Mutations in a minibinder against Msm_0064

The target is the UPF0305 protein Msm_0064 from Methanobrevibacter, and the binder is a helical miniprotein of 71 residues. All structures and binding effects described here are computed, not measured.

Target sequence: MKASKLLNEIRENLKDYPIDYLKNKVTDDRYKDPLTKSLAKYNSGVYDEIYEKELENDFKINDGVVQKIKGDINFYFDKYAPNDNETKEFTKYISLYLALIVKKPLHPYGNDPKKDEVYMKNNSYYCKGRAKFIKDQKSLCRYCICKNPPFAFMF

Starting design: MTKKDKEELHILRDFLKTVIWMGLSVSKEYILEQLKLFKGLTPKAEEFVREFVKAVKEDKLQDFIDKELSK

Predicted starting complex, target first:
């Protein structure tokens, strides 16, 4: 399918999501952990980017990969959160955008290889946890653009 | 269960969902350090944190997820 077709599908399926729920988490001091706020900030930023995105070219996306990502996310949520269809659909379409349209990490990332679990360096993305999770059929890491870190940063 | 119990448990369950959303890609040490940041909790919410900590340390996090989030 064309990238423009997938982007339109993503926009159509996300338009009624209550994005203020995520945006409100970013400033909610009851969440003491940086991870919850970082994820909410990242995903709400991606949501905004989806509706601002202008494709420079209309490249082709493999339909089989699109369906496989959808299927694996459905399997994950049907097992671990079967009553949370709203989060399932949000995760599905955010993940399709990140993995196939813009090729960015599925998770929040930073710029410090020493501090950040997921980081950007030299226009590439790296995830220290990738090798552990890439073999897990429940993991979305197989669709993530992140690479294993260079050997000097794996330890 | 009090209103404060419900609010604090909601926040803690959202943290558990965050761990799941990250595909369990965060380290066990990172999870334990984050859980230490939740202070001043009601006894009910402190019990949740103790059970969460135990599940992480014993490599039983999947059982804890199933108990707390799945129906």
């Amino acid at each position: 399918m064309k990238a423009s077709k997938l982007l339109n599908e993503i926009r159509e399926n996300l338009k009624d999501y209550p994005i203020d729920y995520l945006k409100n988490k970013v400033t909610d001091d009851r969440y003491k952990d940086p991870l919850t706020k970082s994820l909410a900030k990242y995903n709400s930023g991606v949501y905004d980017e989806i509706y601002e995105k202008e494709l420079e070219n209309d490249f082709k996306i493999n339909d089989g990969v699109v369906q496989k990502i959808k299927g694996d996310i459905n399997f994950y949520f049907d097992k671990y959160a079967p009553n949370d269809n709203e989060t399932k659909e949000f995760t599905k379409y955010i993940s399709l955008y990140l993995a196939l349209i813009v090729k960015k990490p599925l998770h929040p990332y930073g710029n410090d290889p020493k501090k950040d679990e997921v980081y950007m360096k030299n226009n590439s993305y790296y995830c220290k946890g990738r090798a552990k999770f890439i073999k897990d059929q429940k993991s979305l890491c197989r669709y993530c653009i992140c690479k294993n870190p260079p050997f000097a940063f794996m330890f | 269960m009090t209103k404060k119990d419900k609010e604090e448990l909601h926040i803690l369950r959202d943290f558990l969902k965050t761990v799941i959303w990250m595909g369990l890609s965060v380290s066990k040490e990172y999870i334990l350090e984050q859980l230490k940041l939740f202070k001043g909790l009601t006894p009910k919410a402190e019990e949740f944190v103790r059970e969460f900590v135990k599940a992480v340390k014993e490599d039983k996090l999947q059982d804890f997820i199933d108990k707390e989030l799945s129906k």

The binder rests mainly on its first helix. Ile11, Asp14 and Phe15 meet the target's loop from Arg30 to Asp33, Thr18 hydrogen-bonds to target Thr36, and Ile20, Trp21 and Met22 reach target Tyr76, Thr87 and His107. The second helix and nearby loops cover target Lys32 to Leu35, while the fourth helix leans on target Tyr80.

Each mutant is made from, and compared with, the best design so far, called the parent. Residues belong to the binder unless assigned to the target.

1. F15Q replaces the first-helix phenylalanine lying against target Asp33. By the score, the mutant is far inferior. No reliable binding mode is predicted, so the reason is uncertain, but glutamine may be too polar here.

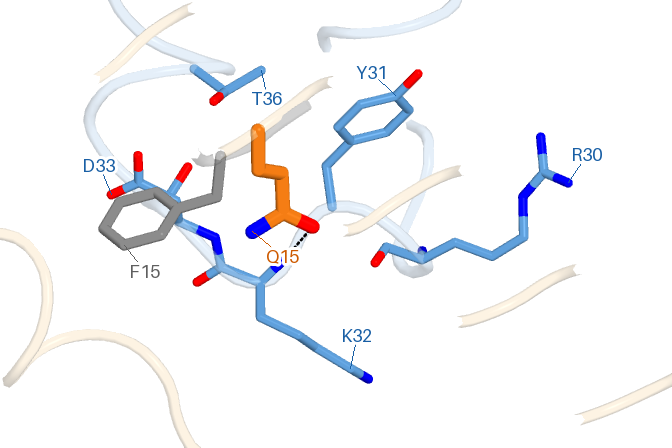
F15Q near target Arg30 to Asp33 and Thr36, with the old side chain gray, the new one orange and target residues blue. Throughout, dashed lines are the polar contacts of just the one model drawn; the text goes by what most predictions agree on, which may be fewer bonds.

2. D14F+F38I changes Asp14, which hydrogen-bonds to target Tyr21 and Tyr31 and pairs with target Lys25, and the loop residue Phe38, which touches target Lys32 and Asp33. The pair scores as far inferior, and the model cannot place it with confidence. Losing the aspartate's polar network is a plausible cause, though either mutation could be responsible.

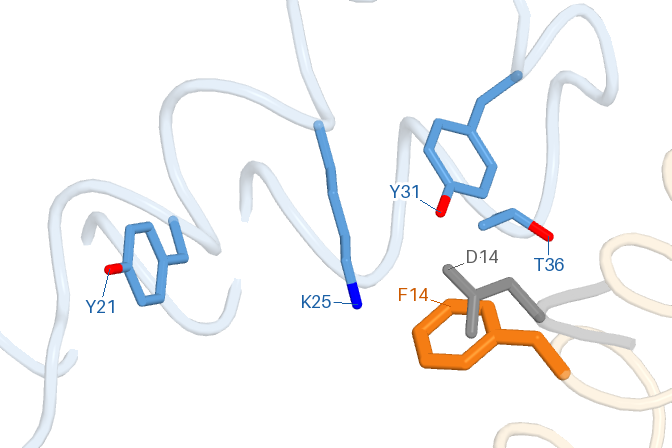
D14F among target Tyr21, Lys25, Tyr31 and Thr36.

3. D66N removes the charge from a fourth-helix residue that only grazes target Tyr80. The score is essentially unchanged, and the parent stays. Asn66 settles against that tyrosine while Trp21 loses touch with target Thr87, changes that seem either minor or offsetting.

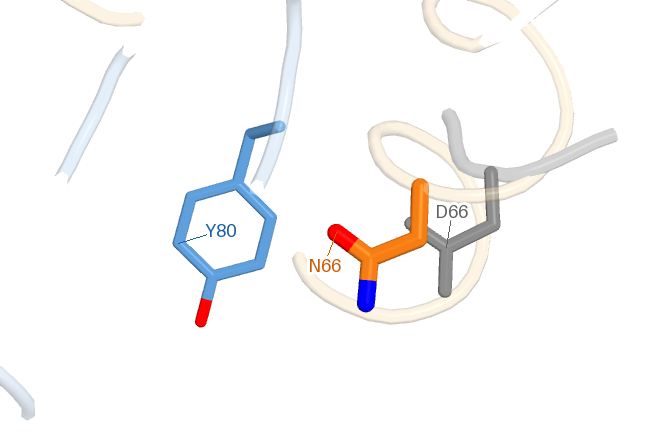
D66N beside target Tyr80.

4. F38Y adds a hydroxyl to the ring resting on target Lys32 and Asp33. This mutant is superior by the score and becomes the parent. Tyr38 keeps the packing and hydrogen-bonds to the backbone of both target residues and to the aspartate's side chain. The gain probably comes from satisfying polar groups that the ring already lies beside.

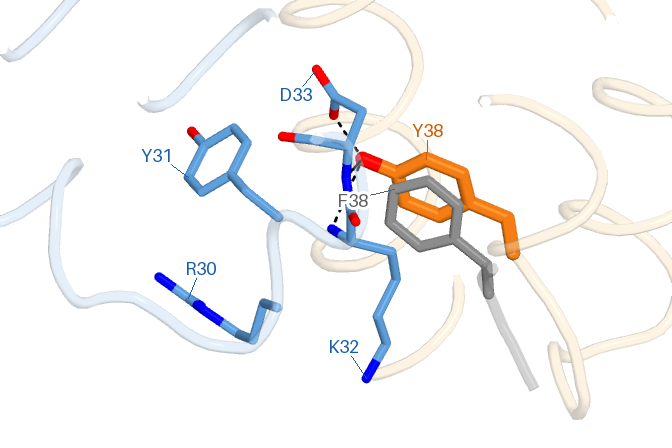
F38Y beside target Arg30, Tyr31, Lys32 and Asp33.

5. F15K+Y30W alters Phe15, now touching target Asp33 and Leu35, and Tyr30 in the second helix, also on target Leu35. The result is far inferior to the parent. Lys15 forms a salt bridge with target Asp33 but leaves the leucine, Trp30 adds target Glu117, and Tyr38 loses a hydrogen bond to the target backbone. The charge pair may not repay the lost nonpolar contact, although neither mutation is tested alone.

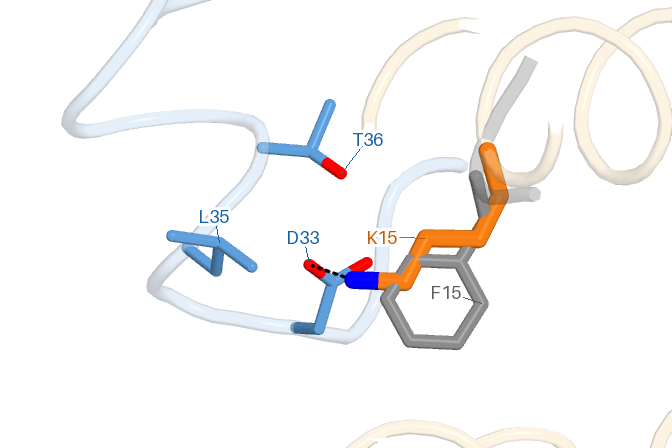
F15K with target Asp33, Leu35 and Thr36.

6. I11D+S70M changes Ile11, which lies on target Arg30 and Tyr31, and Ser70 in the fourth helix, which skims target Lys79 and Tyr80. The score marks this mutant as far inferior. With no dependable pose to inspect, lost packing at position 11 is only a possible explanation.

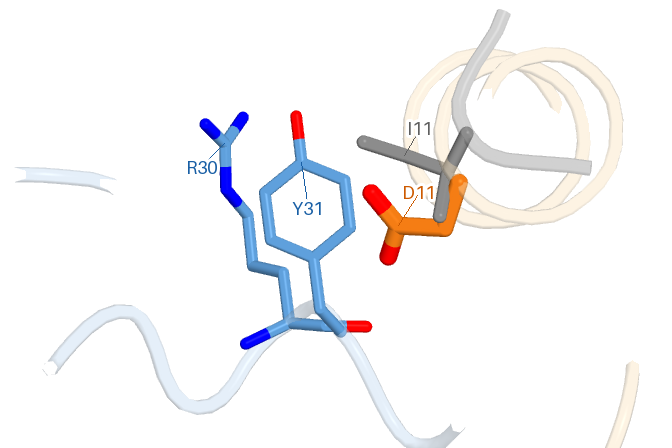
I11D beside target Arg30 and Tyr31.

7. I11D+W21E pairs the same Ile11 mutation with one at Trp21, which in this parent contacts target Tyr76 and Thr91. It is far inferior by the score. Asp11 gains a salt bridge to target Arg30, but Asp14 loses its links to target Tyr21 and Lys25, and Glu21 sits near target Asp84. Repulsion between like charges and the disturbed polar network may both contribute.

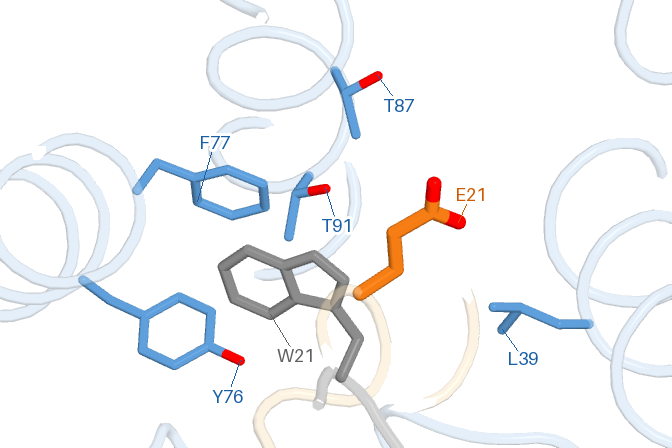
W21E among target Leu39, Tyr76, Phe77, Thr87 and Thr91.

8. I20M+W21L changes two first-helix neighbours that both touch target Tyr76. The combination proves superior by the score, and both mutations are carried forward. Met20 reaches target Tyr76, Phe77 and Ala81, Leu21 meets target Leu39, Phe77 and Thr87, and Gln34 gains a hydrogen bond to the backbone of target Leu35. These nonpolar shapes probably fit the largely hydrophobic patch better, but the credit cannot be divided.

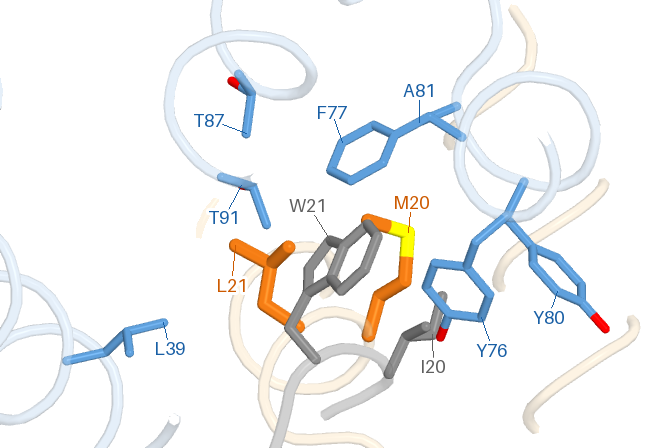
I20M+W21L against target Leu39, Tyr76, Phe77, Tyr80, Ala81, Thr87 and Thr91.

9. L24G+Y30I trims Leu24, a loop residue against target Phe133, and Tyr30, against target Leu35. Superior by the score, this mutant becomes the parent. Gly24 makes little contact, Ile30 stays on the leucine, and Glu7 gains a salt bridge to target Arg30. The contacts do not clearly explain the gain, though glycine might let the loop relax.

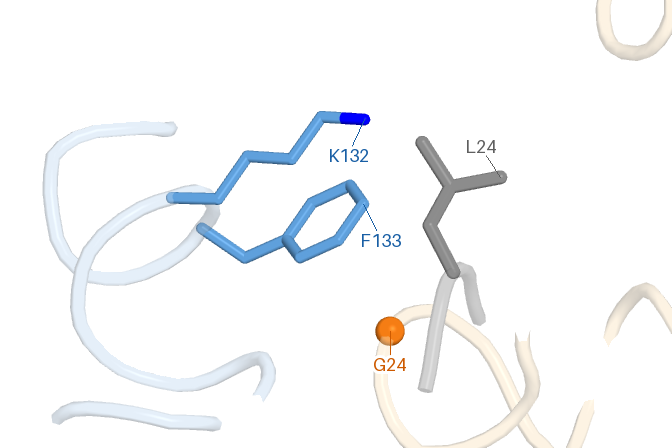
L24G near target Lys132 and Phe133.

10. F15L puts a smaller nonpolar side chain in place of the ring on target Asp33 and Leu35. It scores about level with the parent and is not kept. Leu15 retains only the aspartate contact, and several neighbouring contacts shift. An aromatic ring therefore seems unnecessary if the residue stays hydrophobic.

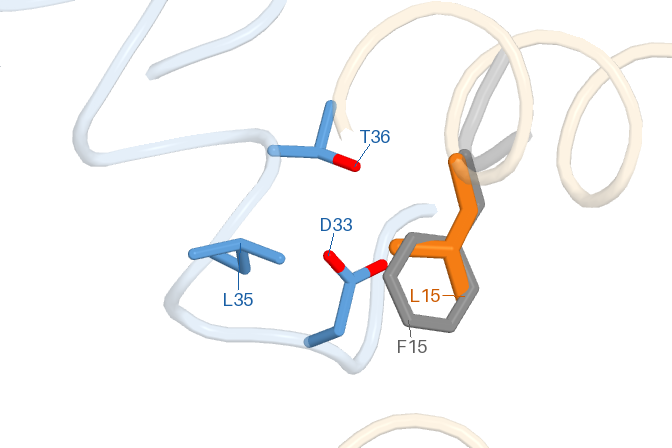
F15L with target Asp33, Leu35 and Thr36.

11. I11L+L37I swaps isomers at Ile11, on target Arg30 and Tyr31, and at Leu37 in the second helix, on target Lys32. The mutant is inferior by the score. Both residues keep their partners, but Tyr38 loses its hydrogen bond to the backbone of target Asp33. Altered branching at either site may nudge the tyrosine out of position.

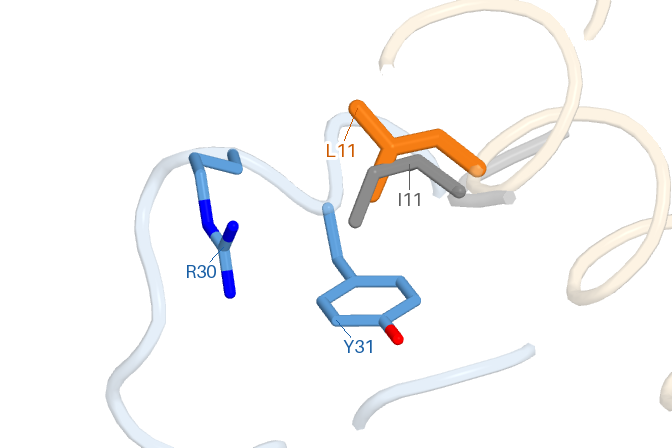
I11L beside target Arg30 and Tyr31.

12. Q34L replaces a second-helix glutamine that spans target Asp33, Pro34 and Leu35 and hydrogen-bonds to the leucine's backbone. By the score, it is inferior. Leu34 covers the same residues without the hydrogen bond, while Glu7 and Ile30 lose their contacts. A bulky nonpolar group may be a poor neighbour for this stretch of backbone.

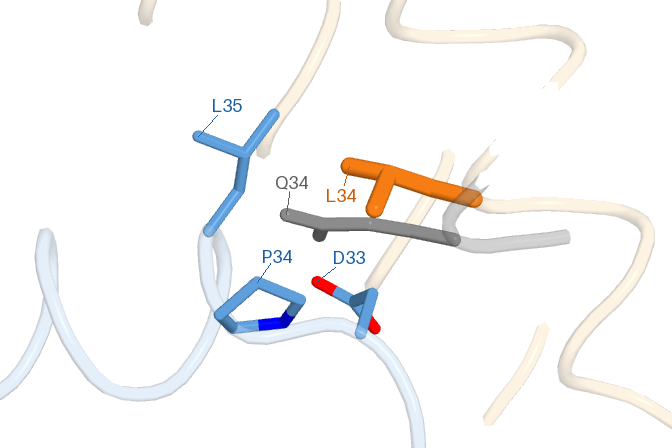
Q34L against target Asp33, Pro34 and Leu35.

13. Q34S shortens that same glutamine while keeping it polar. The score hardly moves, so the parent stands. Ser34 touches only target Asp33 and also lacks the backbone hydrogen bond. Losing that bond is thus unlikely to explain the leucine result by itself; polarity or shape may matter more.

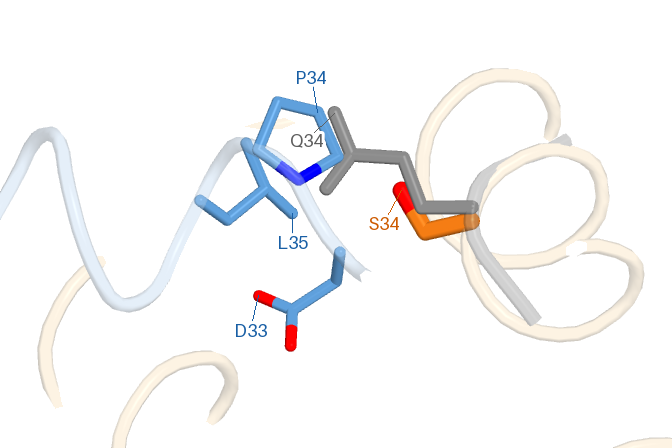
Q34S against target Asp33, Pro34 and Leu35.

14. F15R places a positive charge where Phe15 meets target Asp33 and Leu35. The mutant comes out far inferior. Arg15 touches both and forms a salt bridge with the aspartate, but Ile30 and Gln34 lose their packing against target Leu35, and Tyr38 loses a bond to the target backbone. Enclosing a charge and unsettling its neighbours probably costs more than the salt bridge returns.

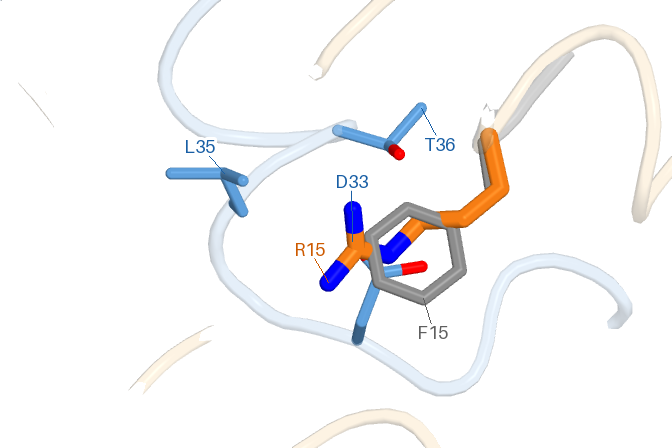
F15R with target Asp33, Leu35 and Thr36.

15. D14S+F15W shrinks the aspartate held by target Tyr21, Lys25 and Tyr31 and enlarges the ring on target Asp33 and Leu35. The score rates it far inferior. Ser14 offers a hydrogen bond to the lysine in place of the salt bridge and bonds to neither tyrosine, while Trp15 misses the leucine. Lost charge, excess bulk or both could be responsible.

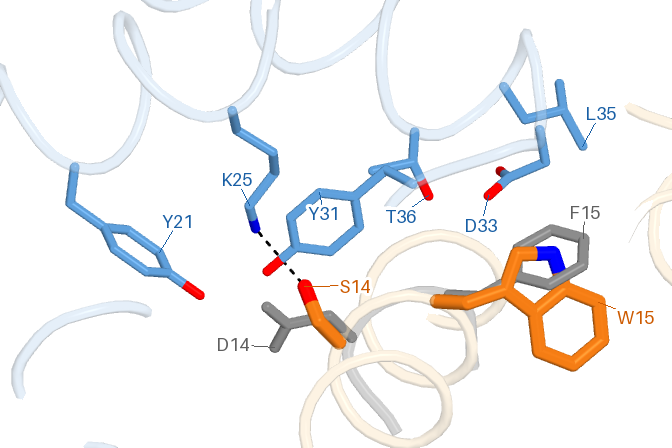
D14S+F15W among target Tyr21, Lys25, Tyr31, Asp33, Leu35 and Thr36.

16. E7D shortens the first-helix glutamate paired with target Arg30. Mutant and parent are comparable by the score, and Glu7 stays. Asp7 scarcely reaches the arginine, which suggests that this salt bridge contributes little.

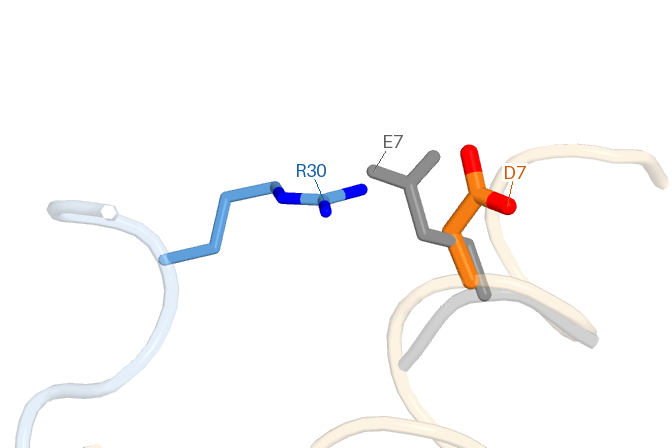
E7D near target Arg30.

17. Y38N+K71R changes the tyrosine bonded to target Lys32 and Asp33 and the terminal lysine, whose backbone bonds to target Asn83. This pair is inferior by the score. Arg71 preserves its backbone bond, whereas Asn38 merely touches target Lys32. The tyrosine's lost reach and hydrogen bonds are the likelier cause, though the mutations are not separated.

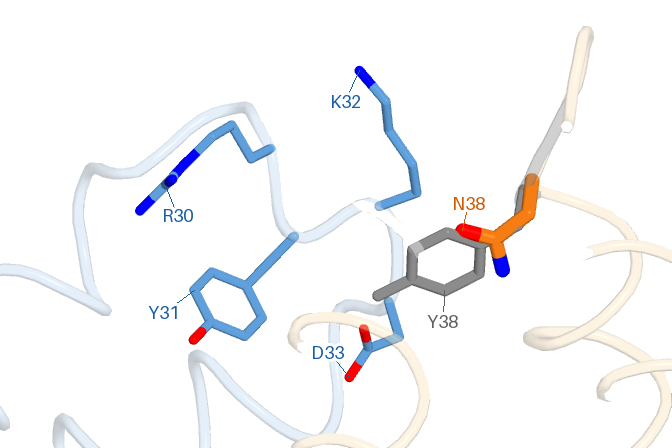
Y38N beside target Arg30, Tyr31, Lys32 and Asp33.

18. D14E lengthens the acid that links target Tyr21, Lys25 and Tyr31. It scores on a par with the parent, which is retained. Glu14 keeps the salt bridge to the lysine and the packing on target Tyr31, but hydrogen-bonds to neither tyrosine. The charge may matter more than those bonds.

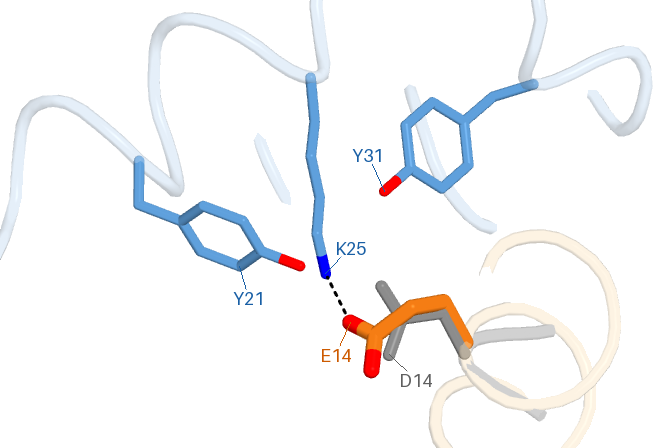
D14E among target Tyr21, Lys25 and Tyr31.

The best design overall is mutant 9, which carries I20M+W21L+L24G+Y30I+F38Y. It is far superior to the start by the score, and its interface is predicted with confidence.

Final design: MTKKDKEELHILRDFLKTVMLMGGSVSKEIILEQLKLYKGLTPKAEEFVREFVKAVKEDKLQDFIDKELSK

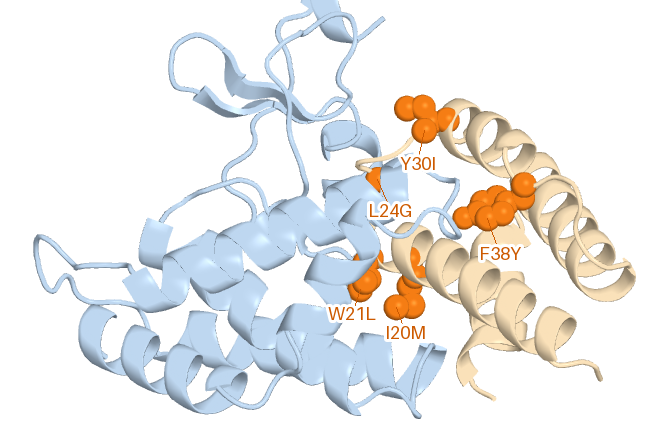
The final complex, with the target pale blue, the binder pale orange and side chains that differ from the start as orange spheres.

The predictions favor a binder that grips the target from Arg30 to Leu35 with both nonpolar packing and well-placed polar groups. That means isoleucine at 11, an acid at 14 facing target Lys25, phenylalanine or leucine at 15, a polar residue such as glutamine or serine at 34, and tyrosine at 38 to reach the target backbone. Methionine at 20 and leucine at 21 together suit the patch around target Leu39, Tyr76 and Phe77. Glycine at 24 and isoleucine at 30 are likewise favored as a pair, while positions 7 and 66 tolerate the conservative changes tried.

The predictions argue against polar or positively charged residues at 15 and leucine at 34. On the evidence of paired mutations, they also discourage acids at 11 and 21, removing the charge at 14 and shortening the side chain at 38. On this target, a new salt bridge appears to be a poor trade for predicted binding when it disturbs the packing and hydrogen bonds around it.